# Side-chain swaps in a minibinder against a DUF4440 protein

The surface this binder covered was built mostly from strands and loops, with a helix at one edge. It belonged to a DUF4440 domain-containing protein from Bacillales, and it offered a patch of aromatic and aliphatic side chains bordered by polar and acidic ones. Every structure and outcome described here was computed, and none was measured.

Target sequence: MSDDKEKILAVYQRINEAMVNKDTEMLDNIFNDNHKFLHMNGYQQSKQEWLEQIENEEMKYFKTMPQKITVTFNGNTAILICDNKIDARIYGIRNTWSMKVRMYFEKRGEEWFPVRASESTSI

Starting binder, 73 residues: ISEEILKMIEKYAKKAYKLYQEIGITEKSLDSIIEYFKKQFEFFKNSKHYKERFDFYLALIVESLKIKKRKLQ

Here is the predicted structure of the unmutated complex.
Amino acid sequence: MSDDKEKILAVYQRINEAMVNKDTEMLDNIFNDNHKFLHMNGYQQSKQEWLEQIENEEMKYFKTMPQKITVTFNGNTAILICDNKIDARIYGIRNTWSMKVRMYFEKRGEEWFPVRASESTSI
Amino acid sequence: ISEEILKMIEKYAKKAYKLYQEIGITEKSLDSIIEYFKKQFEFFKNSKHYKERFDFYLALIVESLKIKKRKLQ
């Protein structure tokens, strides 16, 4: 059980590092092709659109600073909630954005994978 | 670009321009913002994703204004 939480936290850390490093190949491998990225005010991106905008720096991440992370389990599923301070330039506007991130995970074998959608709302 | 889409682009651009002036960003001209929205329309011209993108862009400016006001306190 604590091993499962540590695995989920490692996946989330790897996602944040890949965003900052512009490692779209890593992000492509982590998320399935149907994964949706929901931004504040309900704006939804496909994985392809999100990765393209990371690559062309319309969504440029400089640093993430997770403040609080909780993980809630339900069998082989889990929900990660992170209060994350994200230094990013989004469509030419740079701020340290205070975001509450919700990410859904599913266990397959001994590994955990993000599924369905990732949701970000402003704090 | 149809007249209907151009009117919509101008409406969004005027909103963005007003918001920028409210936070003290005066170097962005209305014309430059119009050109930005035209460019975004060309990426999404066969769908209505451009409207959702325009709404998100305005939301980013509003959030940036909130952040700036907190720092000034």
């Amino acid at each position: 059980m604590s091993d499962d939480k540590e695995k989920i936290l490692a996946v989330y850390q790897r996602i944040n590092e890949a965003m900052v490093n512009k490692d779209t190949e890593m992000l492509d491998n982590i998320f399935n092709d149907n994964h949706k990225f929901l931004h504040m005010n309900g704006y939804q991106q496909s994985k392809q659109e999100w990765l393209e905008q990371i690559e062309n720096e319309e969504m440029k991440y400089f640093k993430t600073m997770p403040q609080k992370i909780t993980v809630t389990f339900n069998g082989n599923t889990a929900i990660l909630i992170c209060d994350n301070k994200i230094d990013a330039r989004i469509y030419g506007i740079r701020n340290t954005w205070s975001m509450k991130v919700r990410m859904y995970f599913e266990k397959r074998g001994e590994e955990w994978f993000p599924v369905r959608a990732s949701e970000s709302t402003s704090i | 670009i149809s007249e209907e889409i151009l009117k919509m682009i101008e409406k969004y651009a005027k909103k963005a321009y007003k918001l920028y002036q409210e936070i003290g960003i005066t170097e962005k001209s209305l014309d430059s913002i119009i050109e930005y929205f035209k460019k975004q329309f060309e990426f999404f011209k066969n769908s209505k994703h451009y409207k959702e993108r325009f709404d998100f862009y305005l939301a980013l400016i509003v959030e940036s204004l909130k952040i700036k006001k907190r720092k000034l306190q």

The binder made contact mainly through its third helix. Each variant was built on the best design so far, the incumbent, and compared with it.

Variant 1. L60F, E63D and I67M changed three residues on helix 3. L60 had rested against the target's M40, I90, Y91 and W97, E63 against M40 and W97, and I67 against N95 and W97. Predicted affinity decreased sharply, and no reliable pose emerged. The ring may have crowded position 60, but the three effects could not be separated.

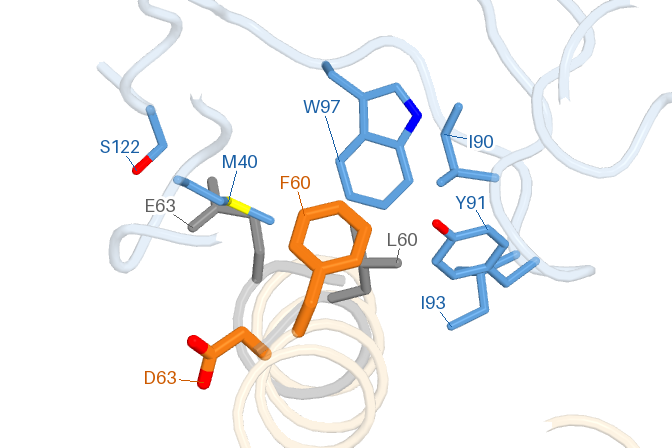
L60F and E63D overlaid on the incumbent's pose near target M40, I90 and W97, with old side chains gray, new ones orange and target residues blue. The close-ups each come from a single predicted structure, whose polar contacts are dashed; a bond that most other predictions lack is treated as absent in the text.

Variant 2. Y20I on helix 1 and D55A on helix 3 replaced residues that only grazed the target's I93 and N41, respectively. The pair ranked far worse, and the binder could not be placed with confidence. Such light contacts did not explain so large a loss.

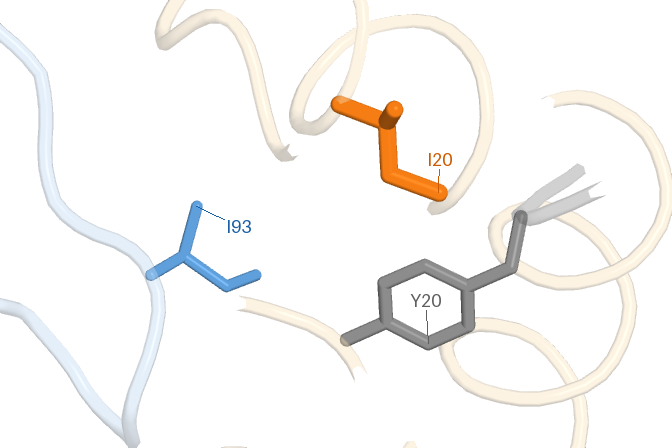
Y20I overlaid on the incumbent's pose beside target I93.

Variant 3. L60Y and E63Q altered two residues that both lay against the target's M40 and W97. This variant was predicted to bind much more weakly. Its pose was uncertain, though a bulky ring with a hydroxyl plausibly fitted poorly in leucine's nonpolar seat.

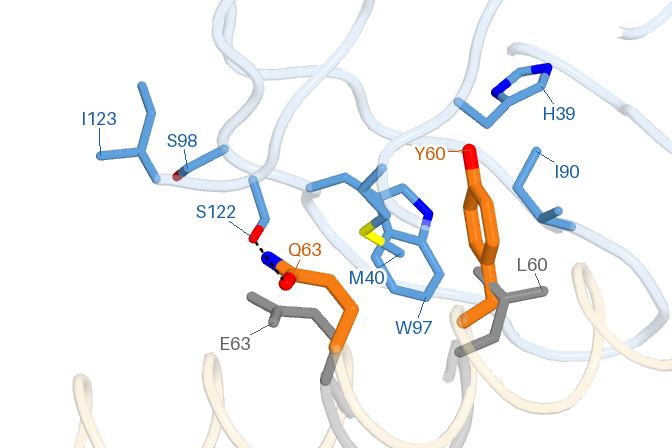
L60Y and E63Q with target M40, I90, W97 and S122.

Variant 4. L60W put the largest side chain at that same leucine site, while S64N replaced a serine hydrogen-bonded to the target's N95. The swaps were predicted to diminish binding greatly, leaving no dependable pose. Excess bulk, a lost hydrogen bond or both could have been responsible.

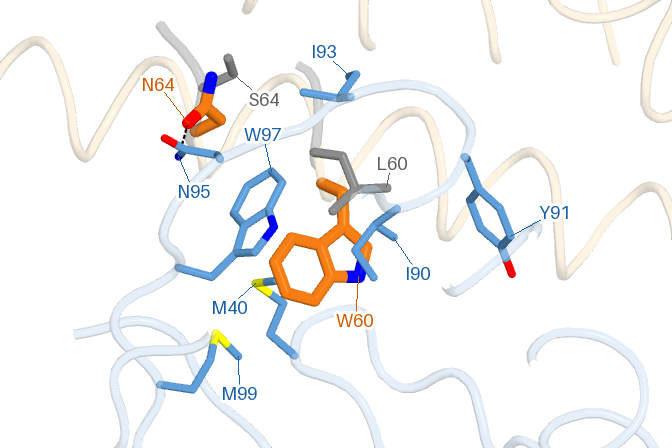
L60W and S64N among target M40, I90, N95 and W97.

Variant 5. E63M and I67Y exchanged two residues, one helical turn apart, that shared the target's W97. The design ranked worse. With its placement unresolved, the cause stayed unclear.

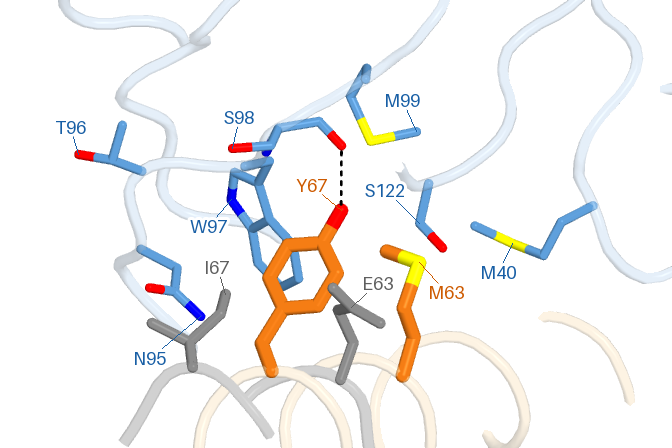
E63M and I67Y near target M40, N95 and W97.

Variant 6. L60R alone replaced the leucine nestled among the target's M40, I90, Y91 and W97. Predicted affinity decreased steeply, and no convincing pose remained. This isolated position 60 as sensitive, probably because a long, charged side chain is costly to bury among nonpolar groups.

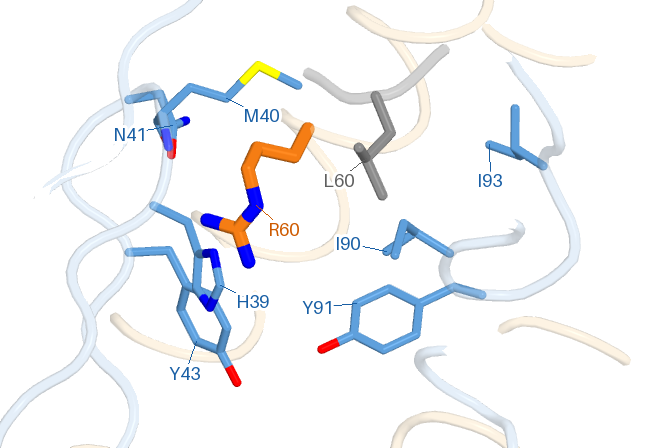
L60R overlaid on the incumbent's pose near target M40, I90 and Y91.

Variant 7. R53F and A59Y added two rings to helix 3. R53 had touched the target's Y43 and hydrogen-bonded to Y91, and A59 had met N41. The combination was predicted to strengthen binding and became the incumbent. F53 lay against the target's Y43, E49 and Q53, while Y59 covered M40 and N41 and hydrogen-bonded to S122. Elsewhere, binder F44 gained target Y91 and binder H49 bonded to target E49. These additions apparently outweighed contacts lost by the binder's F56, L60 and E63.

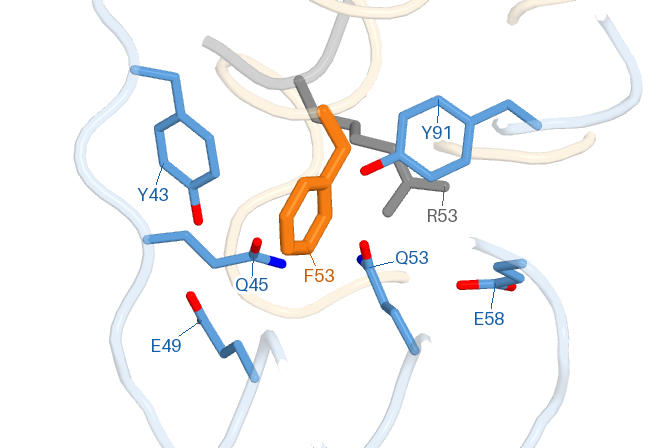
R53F with target Y43, E49, Q53 and Y91.

Variant 8. E52V and E63N removed two acidic residues from helix 3, the first leaning on the target's Y43 and the second now just brushing W97 and S122. The variant ranked far worse and had no trustworthy pose. Valine and asparagine both suit helices less than glutamate does, which may have contributed.

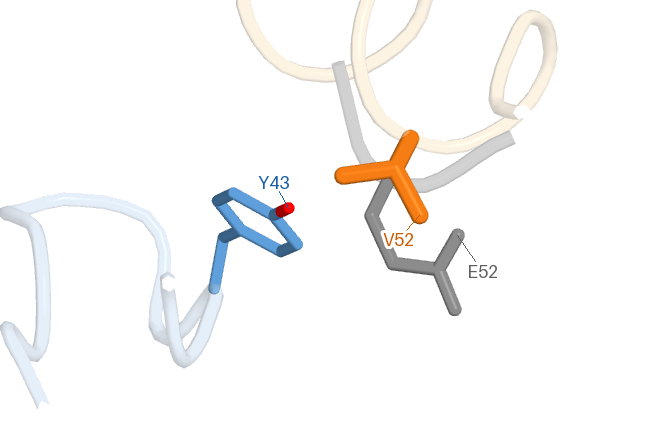
E52V beside target Y43.

Variant 9. I61F enlarged a helix 3 residue that had scarcely reached the target's I93. This single swap was predicted to boost binding, and it was carried forward. F61 settled against I93, suggesting that the longer side chain closed a hydrophobic gap.

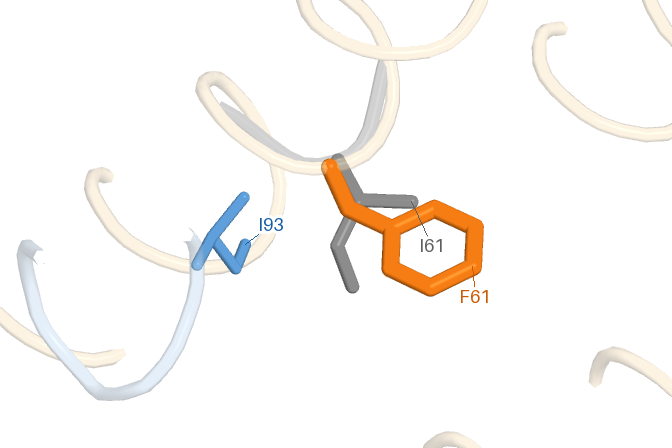
I61F beside target I93.

Variant 10. E52L changed the glutamate on the target's Y43, and L60Y changed the leucine on I90 and W97. Predicted affinity decreased greatly, with no well-defined pose. The result again suggested that a ring fitted badly at position 60, although E52L may have shared the blame.

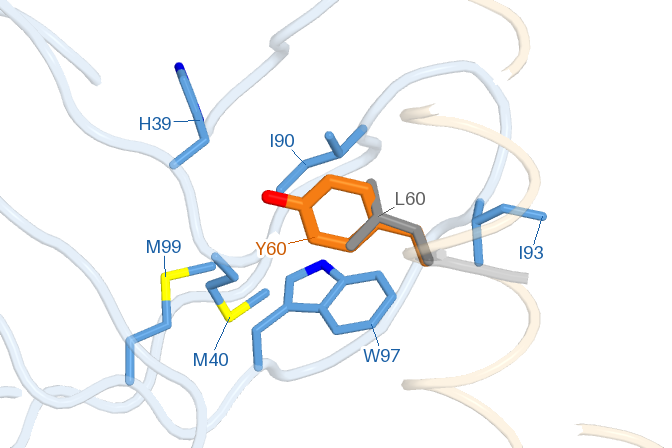
L60Y among target M40, I90, I93 and W97.

Variant 11. H49R replaced a binder loop residue hydrogen-bonded to the target's E49, and Y59S removed the ring that reached M40, N41 and S122. Together they were predicted to weaken binding substantially. R49 formed a salt bridge with target E49 and a hydrogen bond to the Q44 backbone, but S59 kept only N41, and the binder's F44 and F53 lost contacts. The new polar links may have come at the price of a shifted fit.

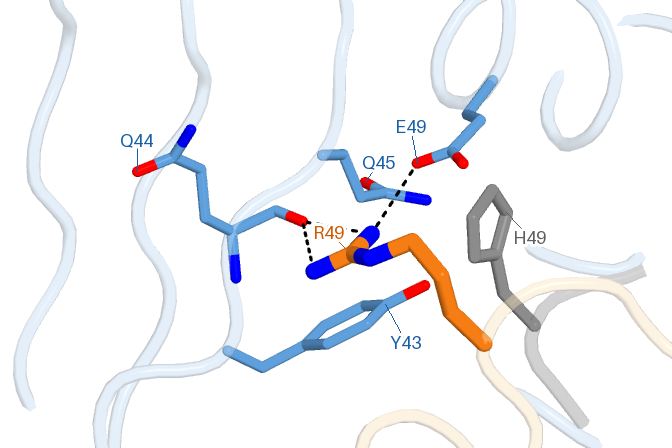
H49R with target Y43, Q44, Q45 and E49.

Variant 12. E52F put a ring where glutamate had rested on the target's Y43. It ranked worse. F52 still touched Y43, so the contacts offered no explanation, though the position may prefer a polar side chain.

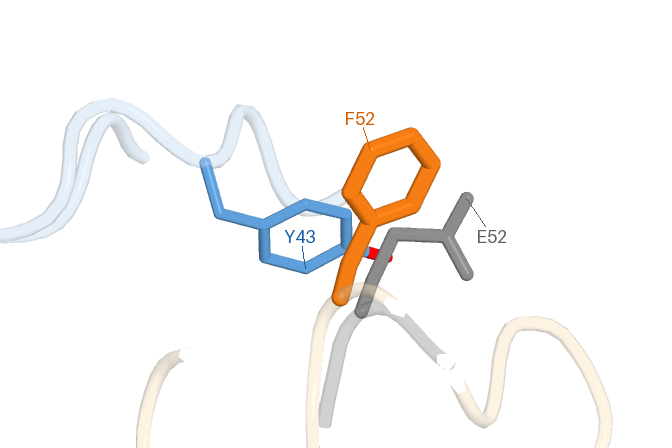
E52F beside target Y43.

Variant 13. F53R and Y59A restored two starting residues. F53 had by now spanned the target's Y43, Q45, E49, Q53 and Y91, while Y59 had held M40, N41 and S122. The variant was predicted to bind more tightly and took over as incumbent, differing from the start only by I61F. R53 met target Q53 and Y91 and formed a salt bridge with E58. A59 made little contact, but binder F56 gained target M40 and Y43. Since the opposite swaps had helped before F61 arrived, their value seemed to depend on context.

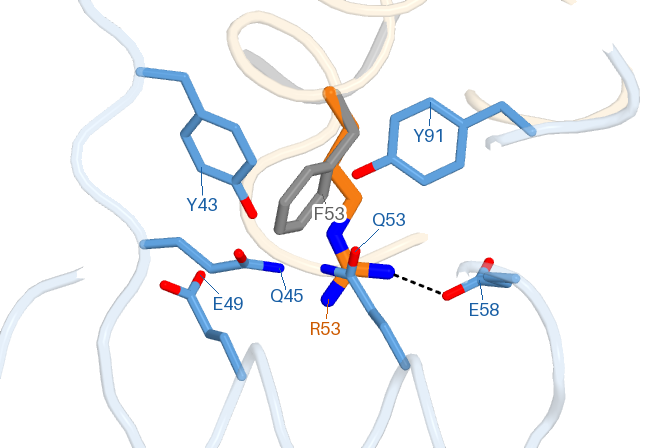
F53R with target Y43, Q53, E58 and Y91.

Variant 14. E52Q, F61M and S64R changed residues lying on the target's Y43, I93 and W97, respectively. Predicted affinity was essentially unchanged, and the incumbent stayed. All three kept their partners, and R64 also reached I93 and N95. Either each swap was tolerated or their effects cancelled.

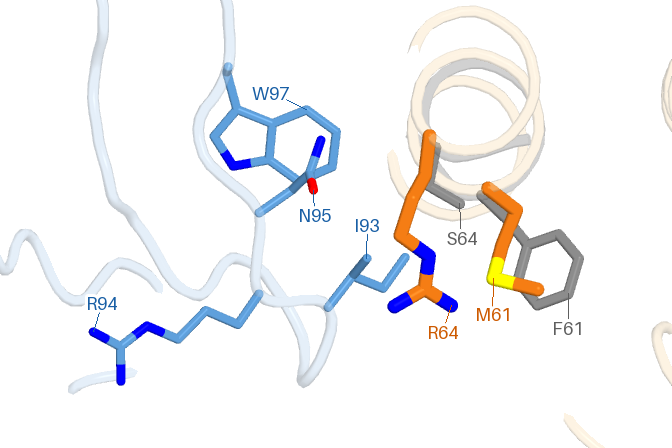
S64R and F61M near target I93, N95 and W97.

Variant 15. S64A removed the hydroxyl from the serine beside the target's W97. The swap was predicted to diminish binding. A64 still touched W97, so the contacts did not account for the loss, but a polar group may be useful this close to target N95.

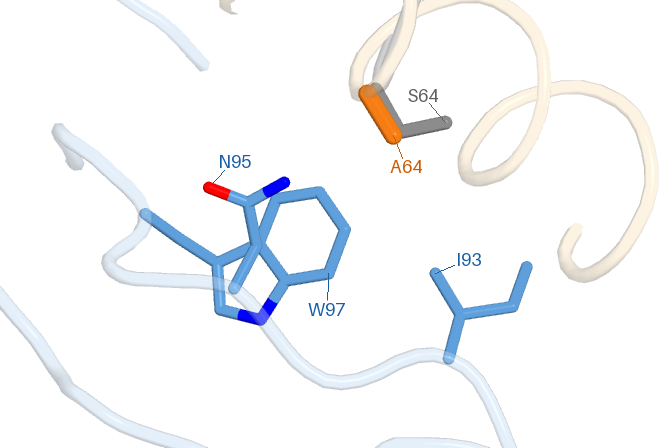
S64A near target I93, N95 and W97.

Variant 16. H49N, F56L and Y57F came together. H49 had bonded to the target's E49, F56 had covered H39, M40, N41, Y43, M59 and Y91, and Y57 had lain on Y91 and I93. Predicted affinity increased, making this the incumbent. N49 kept the hydrogen bond, F57 kept both partners, and L56 retained H39, N41 and Y91. Binder E52 gained a backbone hydrogen bond to target N41. Perhaps the smaller leucine let the helix settle, but no swap could be credited alone.

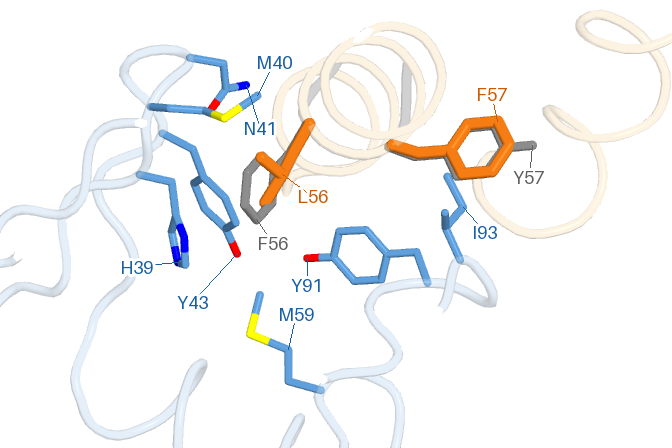
F56L and Y57F with target H39, N41, Y91 and I93.

Variant 17. F57L replaced the ring on the target's Y91 and I93, and R70K changed a helix 3 residue that skimmed I123. This design was predicted to bind more weakly. Both residues kept their partners, though leucine may have covered them less fully than a flat ring did.

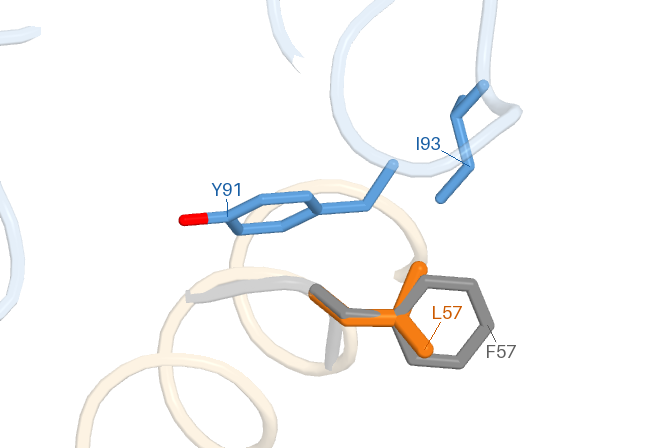
F57L beside target Y91 and I93.

Variant 18. F44L shortened a helix 2 residue touching the target's Y91, while D55H replaced an aspartate against N41. The pair ranked worse. H55 still met N41, but L44 had no lasting contact with the target, making the lost ring a plausible cause.

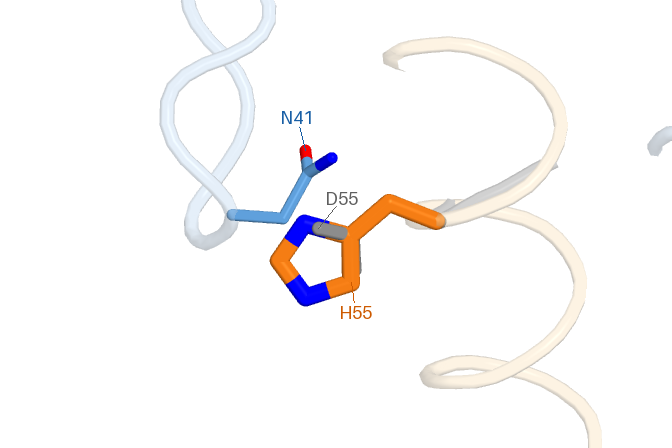
D55H beside target N41.

The best design overall was variant 16, carrying H49N, F56L, Y57F and I61F. It ranked far better than the start, and its interface was predicted with confidence.

Final sequence: ISEEILKMIEKYAKKAYKLYQEIGITEKSLDSIIEYFKKQFEFFKNSKNYKERFDLFLALFVESLKIKKRKLQ

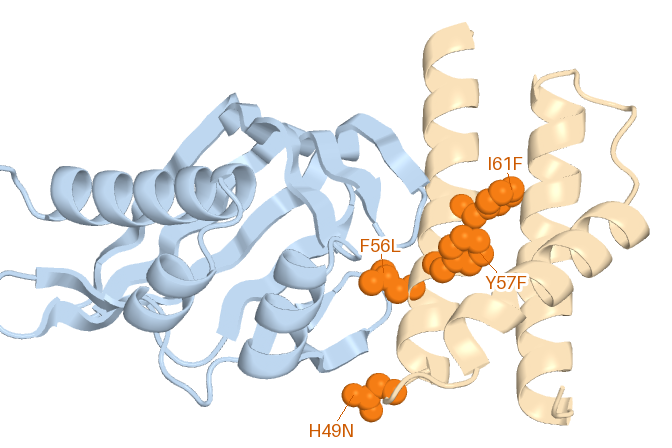
The final complex, with the target pale blue, the binder pale orange and the side chains that differ from the start as orange spheres.

The predictions favored a binder that laid a hydrophobic helical face across the target's I90, Y91, I93 and W97. On the binder, that meant leucine at 60, an aromatic ring at 57 and a side chain at 61 long enough to reach target I93, as phenylalanine was. Leucine sufficed at 56, while F44 supported the contact with target Y91, and E63 and I67 rested on target W97.

Around that core, the predictions favored polar binder residues: a hydrogen-bond donor at 49 for target E49, arginine at 53 for target E58 once F61 was present, glutamate or perhaps glutamine at 52, and serine over alanine at 64. The clearest things to avoid were rings or arginine at 60 and hydrophobic replacements at 52, although only L60R and E52F were tested alone.